Fitting a small helical binder to an ACT domain-containing protein

The surface this binder covers is a stretch of beta strands with neighbouring loops and a helix along one side. It mixes greasy side chains with charged ones, and it belongs to an ACT domain-containing protein from a Phycisphaerales bacterium.

The target sequence, possibly one domain of that protein: MDAERMTEFSVYLADRPGELAAVLAAASSAGVHMQAVAVAGMNGRGLVRLIGQPTETLRETLDRLNESGVGPIVETEVVAVSTAERPNAFRDVAERFATENVNILHAYMAPGTNSTGTPNGRPDAPIPAQPPRCIFRVEDVEKAVETIAALA

The starting design, a 94-residue minibinder: NIPYTKDEKRKQKMLRKGIRNALSEGLEKVAKDPSAVKDTLDLIKDLLEFIKEAGLPEGLSKDLIEAMREEIEAYRDKLSKEALKIYFDALKSV

In silico complex, binder last:
């Protein structure tokens, strides 16, 4: 089974409904296609996890927003596994991580994307199709990648 | 000691700025309305958890916590002694 390493941006939002919409709109206007958006948080404050392509464009967008007061923002490496041809990949990986003592800090599912969408705010550049994935933030990325590879 | 790359230094600077800005906003809220003491305590706990989740080198994490302490200290004359104690105690429990 192949693990893909991706960049996840974790963004702290003080007014989550308004700030999230503004972040997503800015990313879309810059031509970022969001692959995952996950909200985690409590008490009216939110932590939003973002994965988008192109990653460098998302980074630049978030840096600009951070200068205007959004954040803090942290980049982390996560591992992603396609569920397109292995629907139980999330369970299978989680069980093997438990056996191998790979500590999961957080995890979530990301839907697939279509290849034919027109990018918002950009001329007709094709956006590559993305498979549905399970996303794992782990304490030891190298061990996680090795563990996932052994499942194949 | 391996020096940080330019990109790593940029990320560290922006993270520090983001933490200071968020905390300053919360402290200003308490300075204007003392009933917000718990809300800003929750913010401090959230920021401390965010620093831990970031997986930063221990030295940088300590620098960020110290930056939070400095920001609270800057509000010493604007906050009650009780609020200050609560916030400083929260930083010590880390």

Nothing here is measured; every structure and outcome is a computer prediction. Each mutant is made from the current lead, at first the starting design, and its swaps are kept only if it does better.

In the binder, Asn21 on the first helix and Lys92 on the fourth have no regular partner on the target. Which way, if any, do Asn21Phe and Lys92Glu move predicted binding? It stays about level. Phe21 reaches the target's Gly69 while Glu92 stays clear, and a ring against a lone glycine probably adds little.

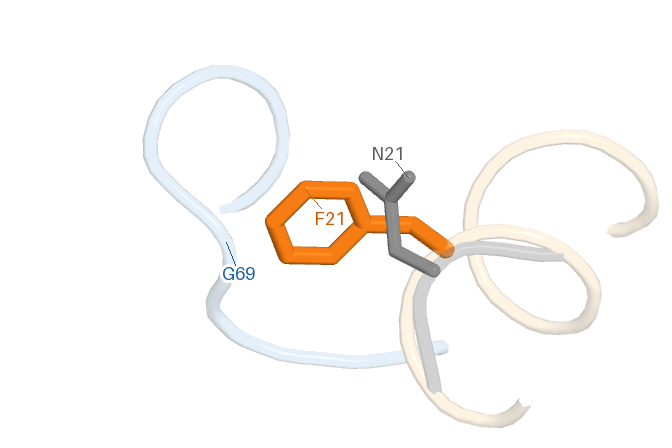
Asn21Phe beside target Gly69, with the old side chain in gray, the new one in orange and the target in blue. Here and below, any dashes link polar atoms that lie close in one sampled model; the description keeps to bonds found in a majority of the models.

On the binder's second helix, Asp39 makes a backbone hydrogen bond to target Arg45, and Leu47 rests against target Pro72. Would I regret ordering Asp39Glu with Leu47Phe? Probably, as predicted binding gets worse. The mutant cannot be placed reliably on the target. Both side chains grow, so crowding is one possible cause.

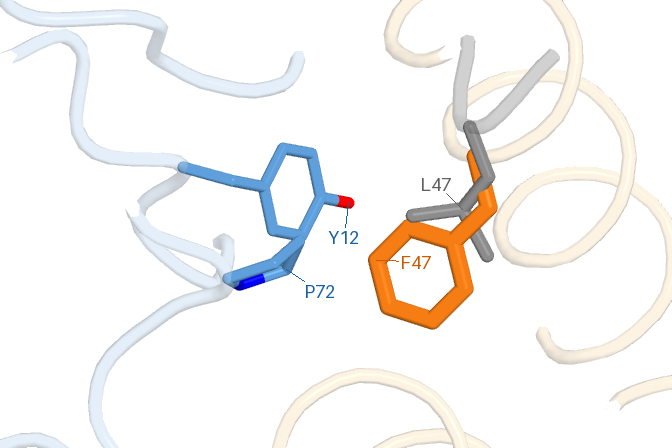
The binder's Leu47Phe swap with target Tyr12 and Pro72.

Binder Ala22 only grazes target Gly71 and Pro72, whereas Phe50 sits among the target's Ser10, Leu47, Pro72, Ile73 and Val74. Is the Ala22Leu, Phe50Asp mutant a poorer binder than the current lead? Yes, it is predicted to be, and its position becomes uncertain. Burying a carboxylate in that mostly oily patch is the likely cost, though Leu22 may contribute.

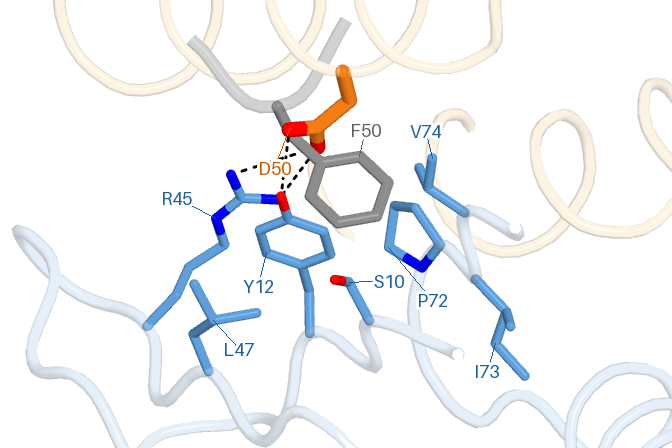
Phe50Asp among target residues including Leu47, Pro72 and Val74.

Ala74 and Lys81, on the binder's third and fourth helices, make no lasting contact with the target. Where do Ala74Lys and Lys81Asp take modelled binding? Nowhere much. The new charges also stay off the interface, which presumably explains it.

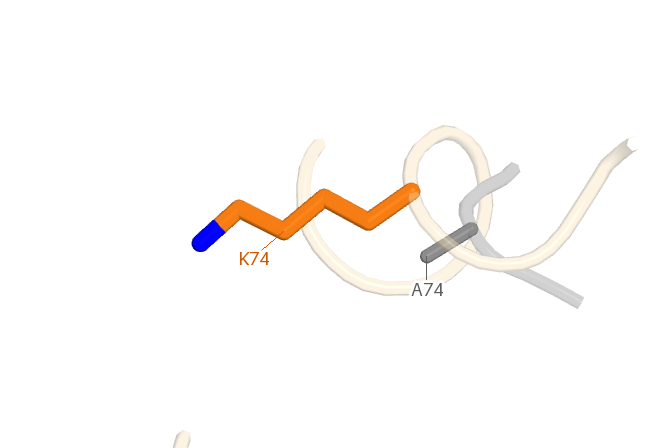
Ala74Lys, with no target residue near enough to draw.

Binder Arg10 forms salt bridges with target Asp63 and Glu75, close to the target's similarly charged Arg59, and binder Leu43 leans on target Tyr12. Would I be sorry to have ordered Arg10Ala with Leu43Phe? Very likely, because predicted binding falls sharply. No dependable arrangement emerges. A rigid ring may fit badly against Tyr12, but its effect cannot be separated from the loss of the arginine.

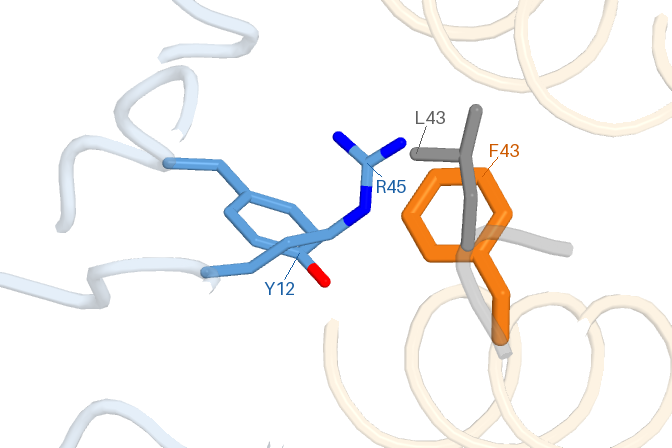
Leu43Phe near target Tyr12 and Arg45.

The binder's Lys11 lies along target Glu75 in a salt bridge, while its Lys29 has no regular partner. Does Lys11Gln with Lys29Met make a poorer binder? No, a roughly equivalent one in the prediction. Met29 stays free, and Gln11 remains against Glu75, hydrogen bonding to its backbone. A neutral polar contact seems able to stand in for the charge pair.

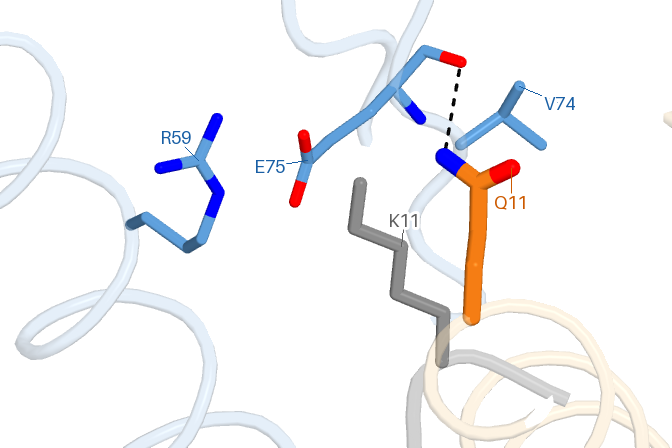
Lys11Gln with target Arg59, Val74 and Glu75.

Back on the binder's second helix, Asp39 has its backbone bond to target Arg45, and Phe50 covers the patch around target Pro72 and Val74. In what direction do Asp39Gln and Phe50Trp move computed binding? Downward. There is no trustworthy complex to inspect. Tryptophan may be too bulky for the patch, though replacing Asp39 could also matter.

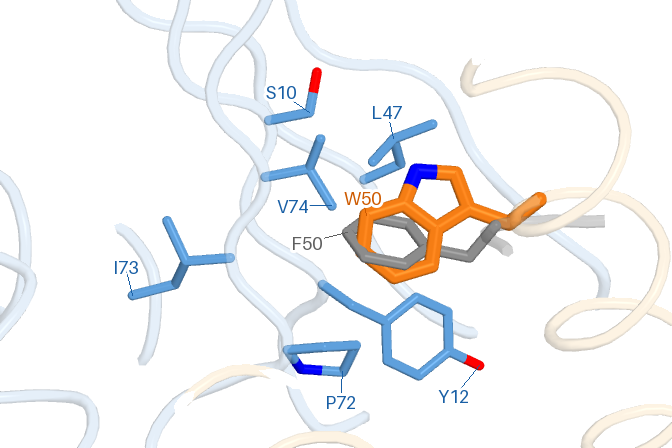
Phe50Trp with target residues including Tyr12, Pro72 and Val74.

On the binder's first helix, Arg10 pairs with target Asp63 and Glu75, and Leu15 touches target Pro72 and Val74. Is Arg10Met with Leu15Phe an order I'd regret? Probably, since binding is expected to weaken. The mutant finds no convincing placement, so contacts cannot tell us which swap is responsible.

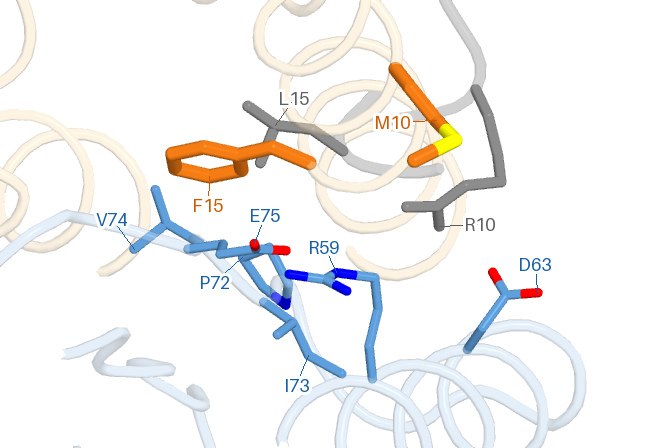
Leu15Phe and Arg10Met with target residues including Asp63, Pro72, Val74 and Glu75.

Binder Leu15 and Phe50 both meet the target's Pro72 and Val74. Is the Leu15Tyr, Phe50Tyr mutant a poorer binder? No, it is predicted to be about equal. Tyr15 hydrogen bonds to the target backbone at Glu75, and Tyr50 does so at Ser10, Pro72 and Val74, while binder Arg10 loses its bridge to Asp63. The new bonds may only repay the cost of taking hydroxyls out of water.

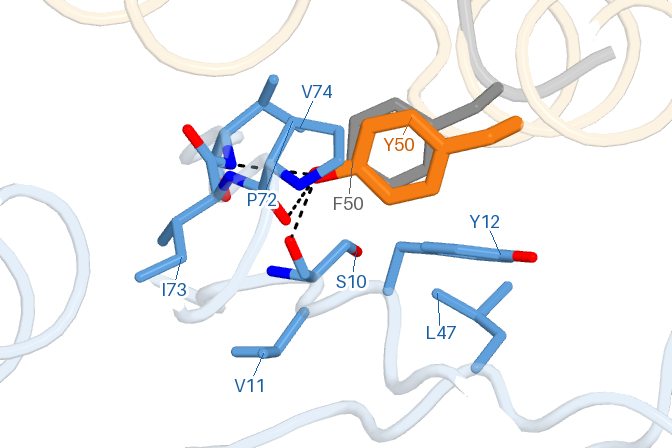
Phe50Tyr with target residues including Ser10, Pro72 and Val74.

While binder Leu15 lies against target Pro72 and Val74, binder Asp42 just brushes target Asn43 and Arg45. Which way do Leu15Ile and Asp42Asn push predicted binding? Neither way, appreciably. Ile15 keeps only Val74, and Asn42 has no regular partner. Elsewhere, gains such as binder Leu56 meeting target Val74 may offset the losses.

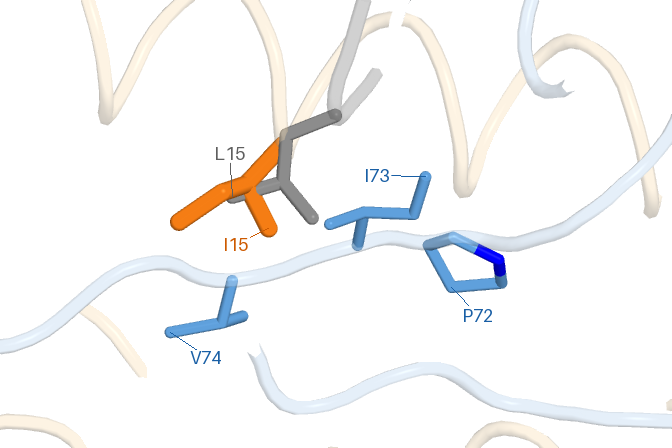
Leu15Ile beside target Pro72, Ile73 and Val74.

Binder Glu53 makes a salt bridge with target Arg49 and a backbone hydrogen bond to target Arg137, while binder Lys29 is unengaged. Would I regret Lys29Tyr with Glu53Gln? Not really, as modelled binding hardly changes. Tyr29 finds no partner and Gln53 only skims the surface, which suggests that the salt bridge is worth little here.

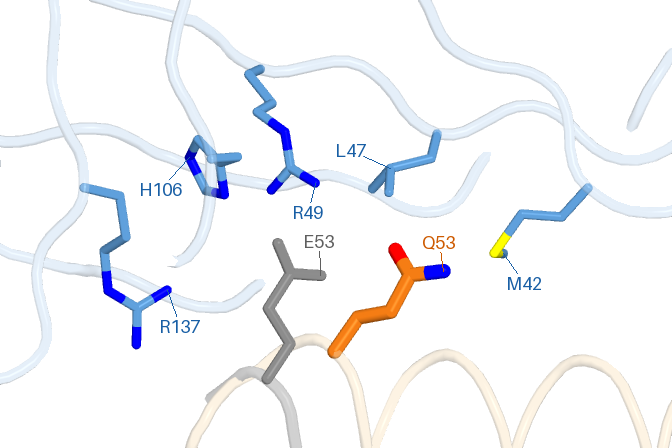
Glu53Gln with target residues including Met42, Arg49 and Arg137.

On the binder's first helix, Met14 touches Asn66 of the target's helix, and Asn21 is free. Is the Met14Trp, Asn21Phe mutant a poorer binder? No, it is predicted to be a far better one, and it becomes the current lead. Trp14 nestles among target Phe9, Arg59, Leu62, Asp63, Asn66 and Ile73, hydrogen bonding to Asp63, and binder Lys13 gains salt bridges to Asp63 and Glu67. Phe21 makes no lasting contact and appeared earlier in a neutral mutant, so filling this hollow is the likelier explanation.

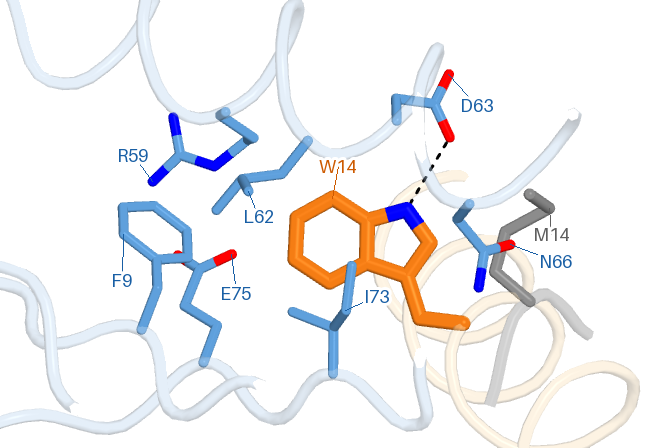
Met14Trp with target residues including Phe9, Asp63, Asn66 and Ile73.

Binder Phe50 now touches target Tyr12, Met42, Leu47, Pro72 and Val74, and binder Gly26 has no partner. Where do Gly26Glu and Phe50Leu send predicted binding? Upward, so both are carried forward. Leu50 holds Tyr12, Pro72 and Val74, binder Glu53 pairs with target Arg49 again, and Glu26 makes no consistent contact. Leucine may fit more easily, or replacing glycine may steady the first helix.

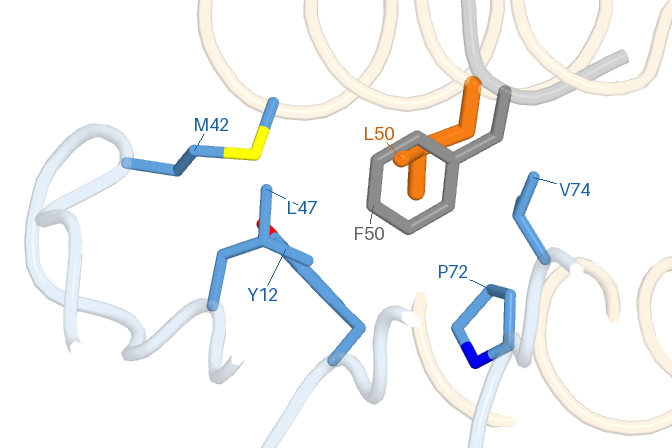
Phe50Leu with target Tyr12, Met42, Leu47, Pro72 and Val74.

Binder Lys17 hydrogen bonds to the backbone of target Glu67, and binder Ala22 hardly reaches target Arg45. Would I regret ordering Lys17Arg with Ala22Ile? No, computed binding improves, and this mutant takes the lead. Arg17 forms salt bridges with target Asp63 and Glu67, while Ile22 settles against target Tyr12 and Arg45. Binder Asp46 also gains bonds to the target backbone at Asn43 and Gly44. Both swaps plausibly help, arginine by spanning neighbouring acids and isoleucine by filling a gap.

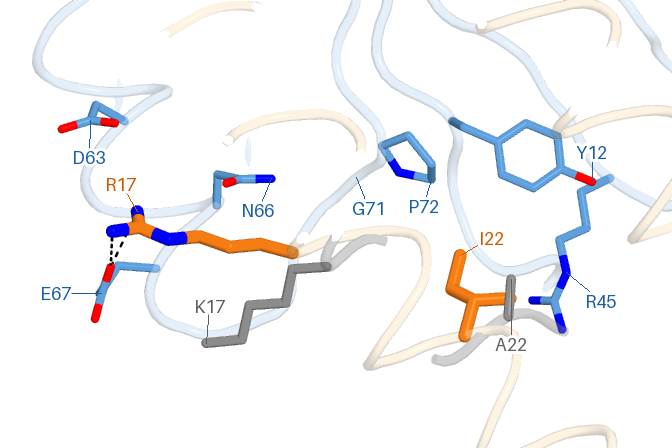
Lys17Arg and Ala22Ile with target residues including Tyr12, Arg45, Asp63 and Glu67.

Binder Ile22 now rests on target Tyr12 and Arg45, and binder Asp46 hydrogen bonds to target Tyr12, Asn43 and Gly44. Does Ile22Ala with Asp46Tyr give a poorer binder? Yes, a far poorer one by prediction. Ala22 scarcely reaches Tyr12. Tyr46 lies against target Tyr12, Met42 and Leu47 without the hydrogen bonds, and binder Leu50 loses those same neighbours. The ring seems to crowd out the leucine while giving up a polar anchor.

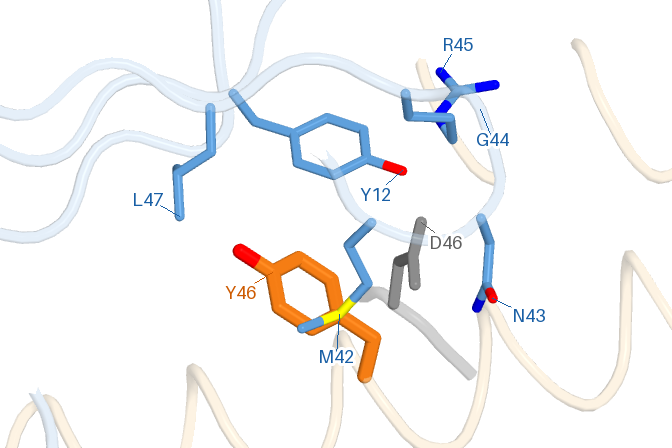
Asp46Tyr with target residues including Tyr12, Met42, Asn43 and Gly44.

Binder Leu50 spans target Tyr12, Met42, Leu47, Pro72 and Val74, and Ala54, a helical turn along, also touches Val74. In what direction do Leu50Val and Ala54Leu move expected binding? Steeply downward. Both new residues touch only Val74, and binder Asp46 loses its bonds to target Asn43. Valine is probably too short to cover the patch, and Leu54 may prop the helix away.

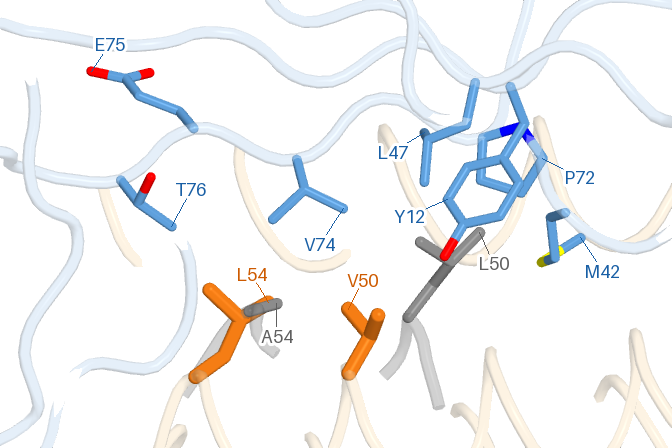
Leu50Val and Ala54Leu with target residues including Tyr12, Met42 and Val74.

In the current lead, Leu15 lightly brushes target Pro72, Ile73 and Val74, and Gly18 skims target Asn66, Gly71 and Pro72. Would I regret Leu15Ile with Gly18Tyr? Probably, for predicted binding declines. Tyr18 reaches target Tyr12, Pro72 and Val74, but the binder shifts, Ile15 loses touch, and Trp14 gives up its backbone bond to Asn66. Glycine's small size may be what lets this helix lie close.

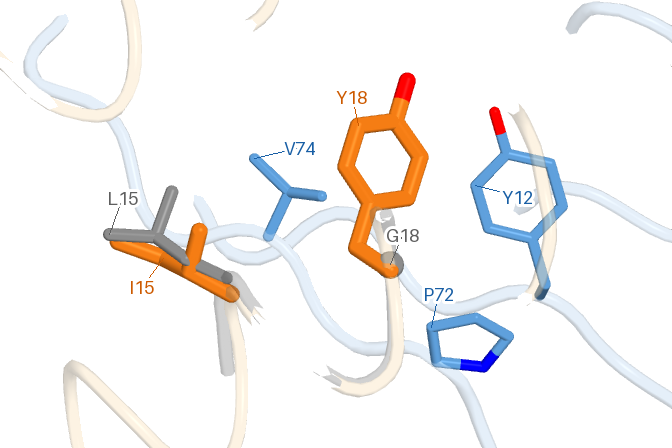
Gly18Tyr and Leu15Ile with target Tyr12, Pro72 and Val74, the old binder overlaid on the new pose.

Binder Arg10 pairs with target Glu75 but presses against the target's positive Arg59, and binder Trp14 fills the hollow by target Phe9 and Ile73. Is the Arg10Asp, Trp14Met mutant a poorer binder? No, it is predicted to be better, and both swaps stay. Asp10 has no regular partner. Met14 keeps target Phe9, Asp63, Asn66 and Ile73, and binder Leu15 closes onto target Ile73 and Val74. Removing the repulsion may help, and methionine now seems to sit deeply enough to replace tryptophan.

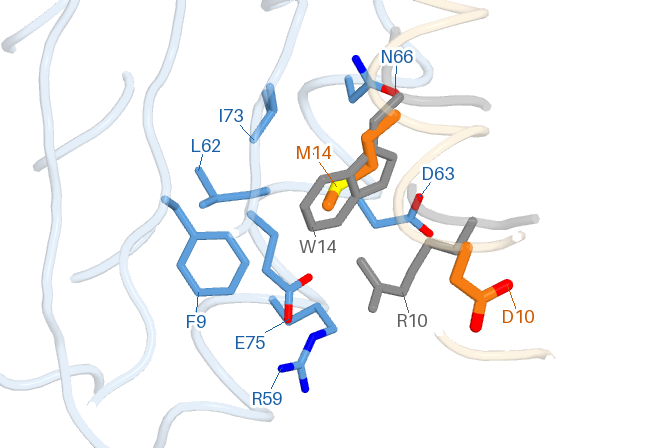
Trp14Met and Arg10Asp with target residues including Phe9, Arg59, Asn66 and Glu75.

That mutant is the best design overall, with far better predicted binding than the start. It carries Arg10Asp, Lys17Arg, Asn21Phe, Ala22Ile, Gly26Glu and Phe50Leu, with position 14 back at methionine.

Its sequence: NIPYTKDEKDKQKMLRRGIRFILSEELEKVAKDPSAVKDTLDLIKDLLELIKEAGLPEGLSKDLIEAMREEIEAYRDKLSKEALKIYFDALKSV

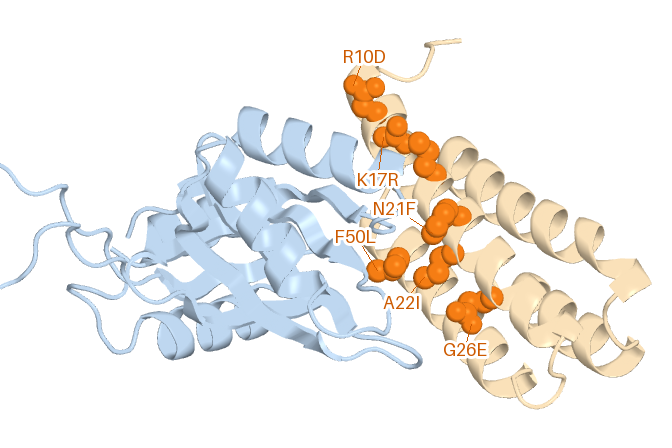
The final complex, with the target pale blue, the binder pale orange and side chains that differ from the start as orange spheres.

The predictions favor two binder helices laying well-sized hydrophobic side chains on this target. Position 14 suits methionine or tryptophan by target Phe9 and Ile73. Position 50 does best as leucine across target Tyr12, Pro72 and Val74, with binder Leu15, Ile19, Ile22, Leu43 and Leu47 completing the oily face. Polar anchors flank it: binder Arg17 against the target's acidic helix, and binder Asp46 bonded to the target loop around Asn43. Binder Glu26 ends up paired with target Arg45, while the salt bridges from binder positions 10, 11 and 53 look dispensable.

The predictions disfavor aspartate, valine or tryptophan at binder position 50, and large rings at 18, 43, 46 and 47. Because every swap came with a partner, these preferences are inferences. They point toward side chains that fill the available room without pushing either helix off its polar anchor.